The binder covered a surface of helices, strands and loops on a VOC domain-containing protein from Bacillales, where exposed leucines and an isoleucine lay among polar and charged side chains. The binder was a nanobody (VHH) of 117 residues. All structures and mutation effects described here were computed, and none was measured in an experiment.

Target sequence: MKDKLLRVGTIYIPVTNIELSSEWYVNKLGSELSYKDEDKAILNFANQSFFLVKSQINQSLNFYDFCGEERFSLTFEVNGLNALESIHNDFIKKEIKVGEIENRGHTGKNFVFYDLDGNKFDIWSELSPIFKEKYLISQ

Starting nanobody: QLQLVESGGGLVQAGGSLRLSCTASGSTHQMGWFRQGPGKEREFVAVINAKGDITYYVDSVKGRFTISRDNAKNTLYLQMNSLKSEDTAVYYCAAADASTLKAEFYWGKGTRVTVSS

Structure prediction before any mutation:
């Protein structure tokens, strides 16, 4: 086994206000804040390190596909349909902007949510094979 | 330079309502309300994105205050219901200037809200 890329280490999220966004991610998503200054914040949630980076207005992780539809860049996983529905209800109670739970033509269901700057994220009811193995071991 | 003018402050009895307005001299991106109570630091109250469809509130006002905006009039609103004495403060409008790429807030001079028992 030679040197290879092992994992995604950090994901950067453009935000316009570090104080408000870091507070939002901690309070709404249960993120752990490990560092913050005027220009950036480091958050840990969903088994991943995220950097909130102070950005110009109108920046996001979103892109537009060939048909002009706005797309997310990231999918978070949860363990099963019951968990997906529970989290969807919790997000509604927390007044997080969410989409409807959808069938996307593959196993499980999905919904999208948005942060304060309109960064669009996806949540899927299934665990990928590699993570499912790790999740079962850590229980 | 973006200018922000607040209005709608005043004296109100506990349990009452007020509606604050803030008119901007030009196009705005995100906008928000902050307040500074007697002897306290300025604190966040509510923020709304440029489109007006994403909002966020400090826990102490959630369910009582509603932030909204009318982009055609360059105007931000704060509907304040079920007012408490702890809501007594100078309320500041904040907005990012949509004519630049910078997200920094410009600030109004504030409008005073006094809630009496």
């Amino acid at each position: 086994m030679k040197d290879k890329l092992l994992r995604v280490g950090t994901i950067y999220i453009p935000v316009t206000n570090i104080e408000l966004s870091s507070e939002w991610y901690v309070n709404k998503l249960g993120s752990e804040l490990s560092y913050k200054d005027e220009d950036k914040a480091i958050l840990n949630f969903a088994n991943q390190s995220f950097f909130l980076v102070k950005s110009q207005i109108n920046q996001s992780l979103n892109f537009y596909d060939f048909c002009g539809e706005e797309r997310f860049s990231l999918t978070f996983e949860v363990n099963g349909l019951n968990a997906l529905e529970s989290i969807h209800n919790d997000f509604i109670k927390k007044e997080i902007k969410v989409g409807e739970i959808e069938n996307r033509g593959h196993t499980g269901k999905n919904f999208v949510f948005y942060d304060l700057d309109g960064n669009k994220f996806d949540i899927w009811s299934e665990l990928s094979p590699i993570f499912k193995e790790k999740y079962l071991i850590s229980q | 330079q973006l200018q922000l003018v607040e209005s709608g402050g005043g004296l109100v009895q506990a349990g009452g309502s007020l509606r604050l307005s803030c008119t901007a001299s030009g196009s705005t991106h995100q906008m928000g309300w902050f307040r500074q109570g007697p002897g306290k630091e300025r604190e966040f109250v509510a923020v709304i994105n440029a489109k007006g469809d994403i909002t966020y509130y400090v826990d102490s006002v959630k369910g009582r205050f509603t932030i909204s905006r009318d982009n055609a009039k360059n105007t931000l609103y704060l509907q304040m219901n079920s007012l408490k004495s702890e809501d007594t403060a100078v309320y500041y409008c904040a907005a990012a200037d949509a004519s630049t790429l910078k997200a920094e807030f410009y600030w109004g001079k504030g409008t005073r809200v006094t809630v009496s028992s």

Numbering ran sequentially along each chain, without an antibody scheme. On the target, L20, E23, W24, N27 and K28 formed the helical part of the site, while T16, Q56, I57, N58, K97, L116 and D117 lay in loops. Each mutant was made from, and compared with, the baseline, meaning the best design up to that point.

The first mutant combined Y56→N, K102→M and A103→S. Binder Y56 had rested against target E23, W24, K28 and L116, while K102 grazed target I57 and A103 lay on target T16. The combination was predicted to be strongly damaging. No reliable bound structure emerged. Removing the broad aromatic ring was a plausible cause, though the three mutations were not separated.

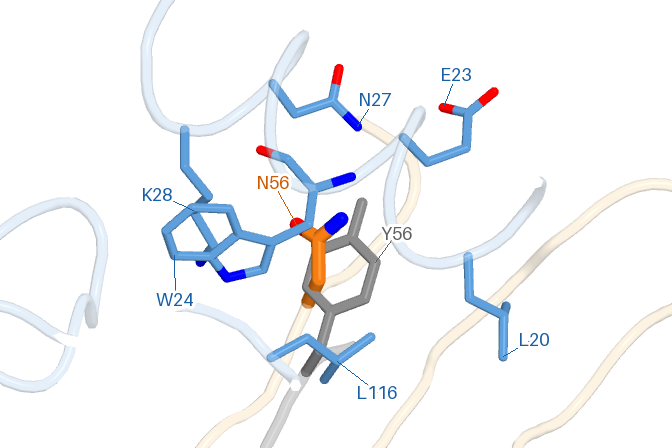
Y56→N near target L20, E23, W24, N27, K28 and L116, with the old side chain gray, the new one orange and target residues blue. These views use one predicted model apiece and draw its polar contacts as dashes; only those that persist from model to model count as bonds in the text.

D53→L replaced an aspartate that formed a salt bridge with target K97. This was predicted to be severely damaging. The nanobody could no longer be placed with confidence, probably because leucine offered the lysine no opposite charge.

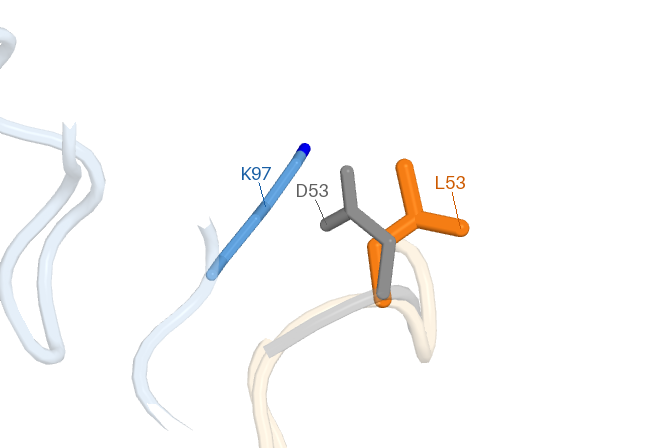
D53→L beside target K97.

A50→P altered a binder residue with no lasting target contact. The mutation was predicted to be advantageous and entered the baseline. Proline made no lasting contact either, but binder D53 now packed against target K97, and binder Y56 hydrogen-bonded to target N27. A more restricted backbone may have positioned these nearby residues better.

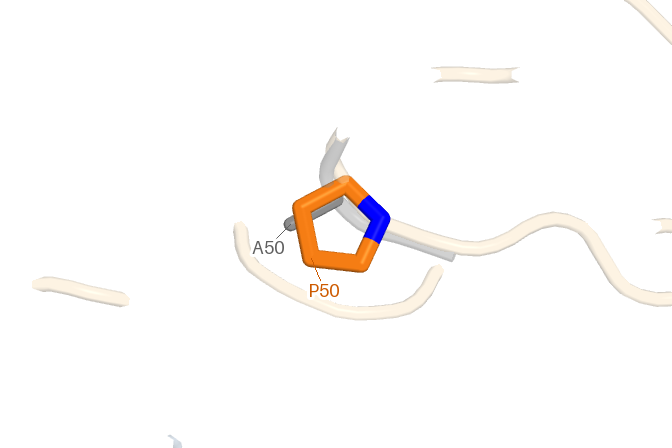
A50→P, with no target residue close enough to draw.

H29→I, Q30→H and L101→S came together. Binder H29 had touched target I57 and hydrogen-bonded to N58, and binder Q30 had hydrogen-bonded to target T16. Binder L101 had leaned on target Q56, its backbone bonded to that of I57. The prediction was a strongly damaging effect, with no dependable binding geometry. Disrupted hydrogen bonds at positions 29 and 30 could have been responsible, but this mutant could not assign the blame.

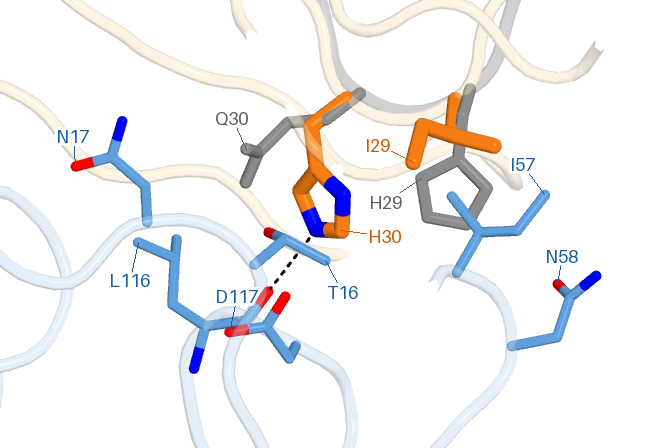
Q30→H and H29→I near target T16, I57, N58 and D117.

The next mutant carried H29→Y, V47→F and L101→S. Binder H29 and L101 had contacted the target's Q56–N58 loop, and V47 had touched target L20. Predicted to be advantageous, the set became the baseline. Y29 lay against both I57 and N58 of the target and hydrogen-bonded to the N58 backbone. F47 reached target L116 as well as L20, and S101 kept the leucine's contacts. Binder Q30 also gained packing on target T16 and a hydrogen bond to D117. The larger rings seemed to fill the interface better, though the gain belonged to the set as a whole.

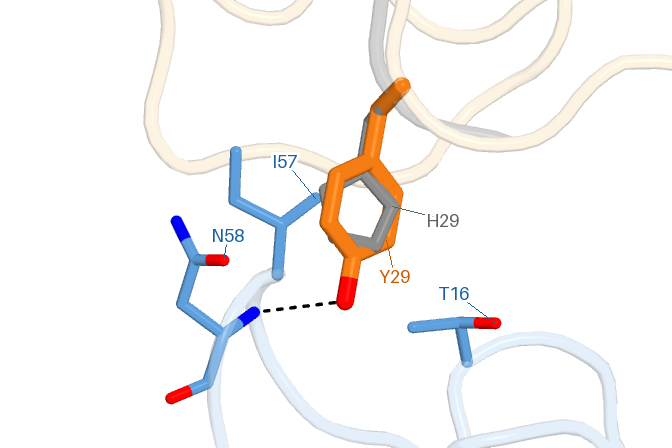
H29→Y beside target T16, I57 and N58.

Y29→V removed the ring that lay across target I57 and N58. It was predicted to be highly damaging. Valine touched only I57, and binder Q30 lost its hydrogen bond to target T16. A short, nonpolar side chain apparently could neither reach nor bond to N58.

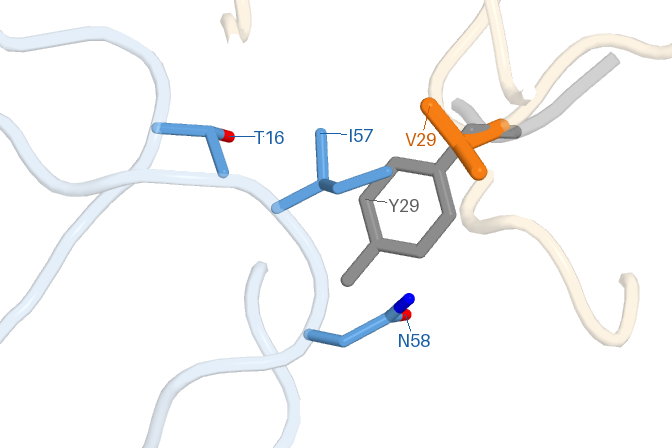
Y29→V with target T16, I57 and N58.

F47→V restored the original residue where phenylalanine had spanned target L20 and L116. The reversion was predicted to be damaging, so F47 stayed. Valine reached only L20, and binder Q30 lost its packing on target T16 and its bond to D117. This isolated a contribution from phenylalanine, most likely through better burial of the target's leucine patch.

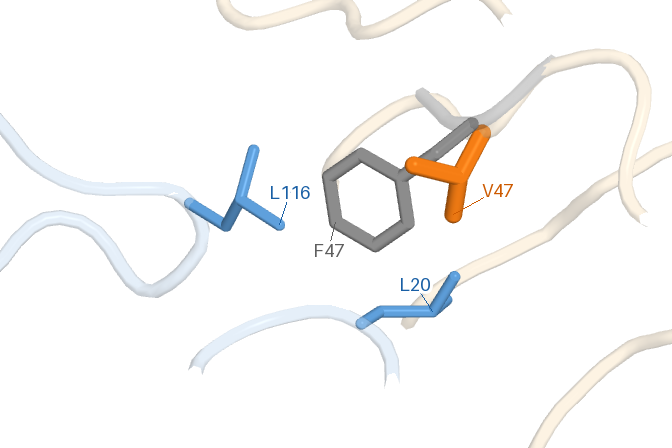
F47→V next to target L20 and L116.

Y29→I put a branched aliphatic residue in place of the tyrosine that contacted target I57 and N58. A severely damaging effect was predicted, and no trustworthy complex was obtained. As with valine, hydrophobicity alone appeared insufficient for this partly polar loop.

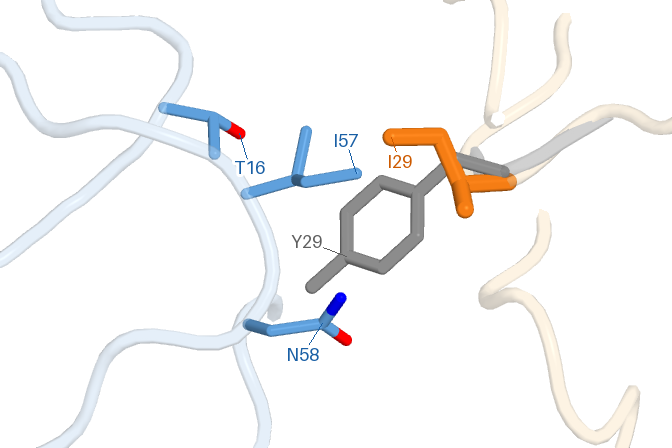
Y29→I laid onto the earlier design's pose, with target T16, I57 and N58.

A96→I enlarged a binder residue that had no consistent contact with the target. This was predicted to be advantageous, and I96 was carried forward. Isoleucine just brushed target T16 and I57. It may have filled a gap or supported the binder's own loop, but such light contacts did not fully explain the gain.

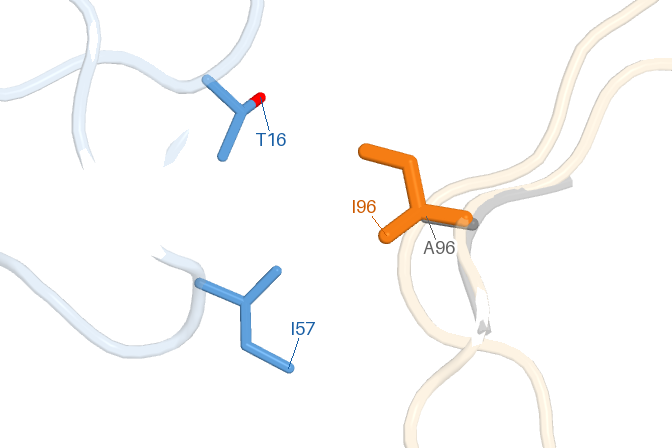
A96→I near target T16 and I57.

S101→L returned leucine to a position that touched target Q56 and shared a backbone hydrogen bond with I57. It was predicted to be tolerated, with essentially no change, and the baseline kept serine. Leucine made the same contacts, suggesting that the main chain mattered more here than the side chain.

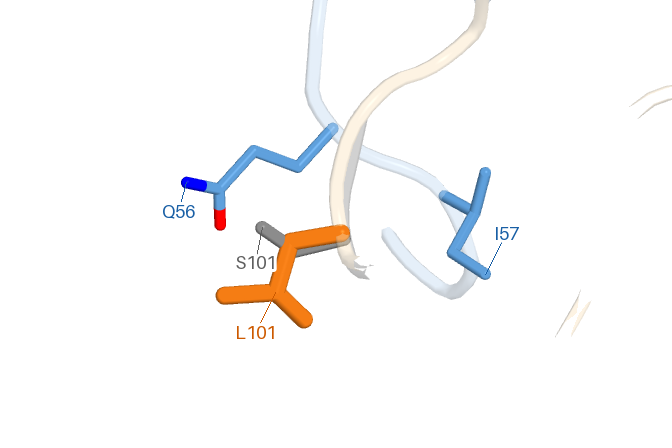
S101→L alongside target Q56 and I57.

Y29→Q exchanged the tyrosine, with its packing on target I57 and N58 and its bond to the N58 backbone, for a flexible amide. The exchange was predicted to be strongly damaging. Glutamine still touched I57 and hydrogen-bonded to N58, but no longer packed on N58, and binder Q30 stopped packing on target T16. A hydrogen bond seemingly could not substitute for the ring's fit.

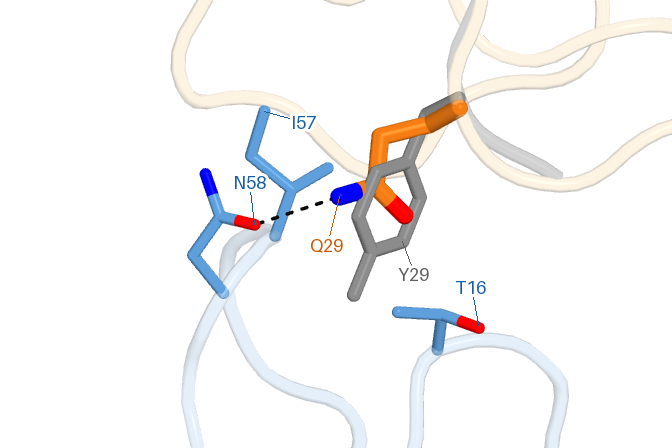
Y29→Q facing target T16, I57 and N58.

T100→M lengthened a residue that only skimmed target I57. In the prediction it was tolerated but neutral, and T100 was retained. Methionine made equally faint contact, while binder Y56 lost its packing on target E23. Position 100 was probably too peripheral for the extra length to help.

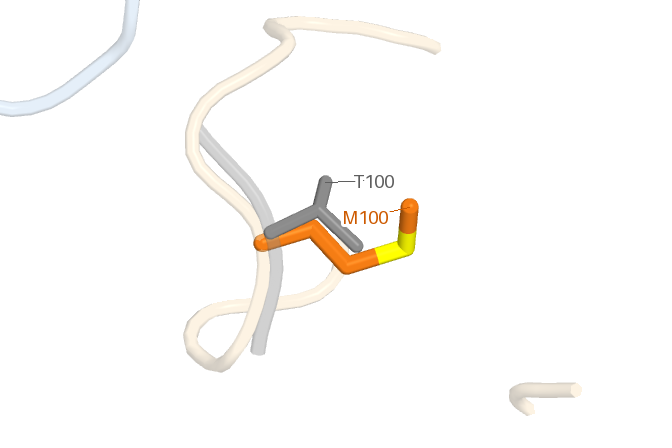
T100→M, with no target residue near enough to be shown.

Another mutant joined Q30→T, D53→W and I96→L. Binder Q30 had packed on target T16 and hydrogen-bonded to T16 and D117. Binder D53 had paired with target K97, and I96 had lightly touched target T16 and I57. Together the mutations were predicted to be highly damaging. T30 scarcely reached T16, W53 lay against target K97 and Y114 without a salt bridge, and L96 packed on T16. Binder A103 gained a backbone hydrogen bond to target K54, while binder Y56 lost contact with target E23. The added packing presumably failed to repay the lost polar bonds, though no single mutation could be held responsible.

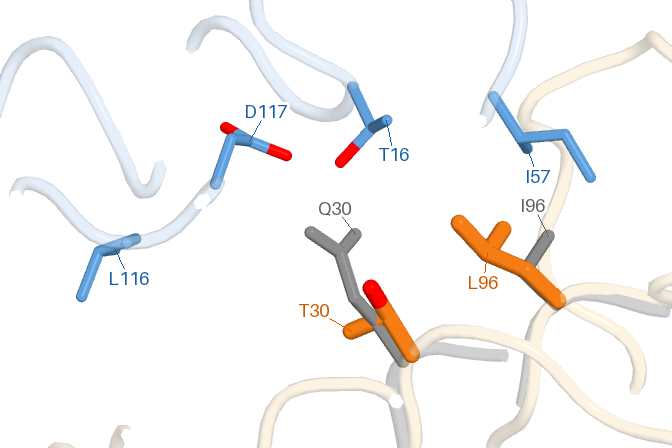
Q30→T and I96→L among target T16, I57, L116 and D117.

Y56→R replaced the tyrosine that covered target E23, W24, K28 and L116 and hydrogen-bonded to N27. The predicted effect was severely damaging. Arginine still lay on W24, K28 and L116, but lost E23 and N27 and brought a positive charge close to K28. Repulsion and the lost contacts likely outweighed new packing between binder F105 and target L20.

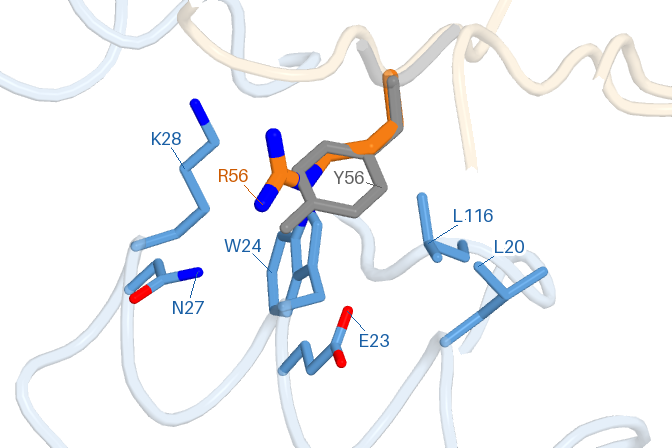
Y56→R against target L20, E23, W24, N27, K28 and L116.

Y29→N placed a short amide where tyrosine had engaged target I57 and N58. It was predicted to be damaging and was not kept. Asparagine touched I57 and hydrogen-bonded to N58 without packing on it. Binder Q30 lost its packing on target T16, and binder Y56 gained contact with target L20. The missing ring was again the likely cost, although the contacts did not clearly explain why asparagine fared better than glutamine.

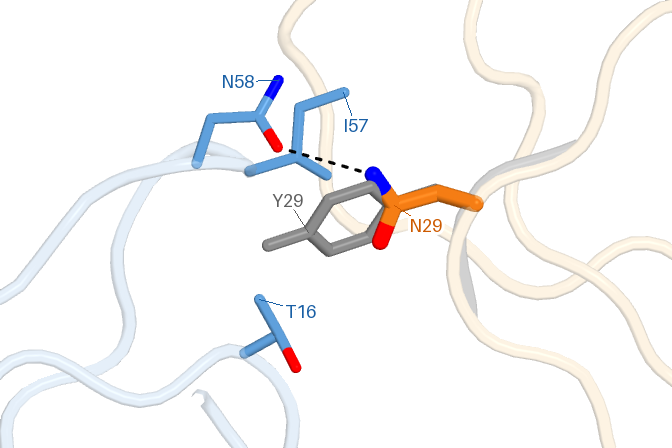
Y29→N near target T16, I57 and N58.

The best design carried H29→Y, V47→F, A50→P, A96→I and L101→S. Together these were predicted to be strongly advantageous over the starting nanobody, and the interface was modelled with confidence.

Final nanobody: QLQLVESGGGLVQAGGSLRLSCTASGSTYQMGWFRQGPGKEREFVAFINPKGDITYYVDSVKGRFTISRDNAKNTLYLQMNSLKSEDTAVYYCAAIDASTSKAEFYWGKGTRVTVSS

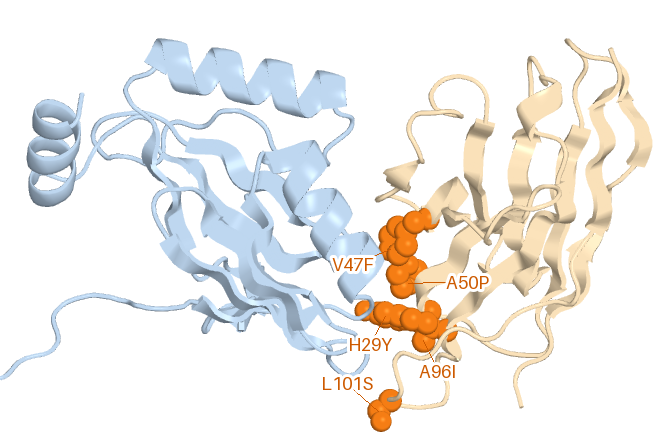
The whole final complex, with the target pale blue, the binder pale orange and side chains that differ from the start as orange spheres.

Overall, the predictions favored aromatic side chains on this target, supported by well-placed polar bonds. Tyrosine suited binder position 29, where it covered target I57 and N58 and bonded to the loop backbone. Phenylalanine was preferred to valine at 47, lying on target L116 in the final model while binder F44 covered L20. Tyrosine at 56 fitted the target helix from E23 to K28. Aspartate at 53 supplied the charge for target K97, and glutamine at 30 linked target T16 and D117, although it was never mutated alone. Proline at 50 and isoleucine at 96 helped with little or no direct contact, and positions 100 and 101 accepted the alternatives tried. The predictions argued against aliphatic or amide residues at 29, against trading the charge at 53 for hydrophobic bulk, and against a positive charge at 56 beside target K28.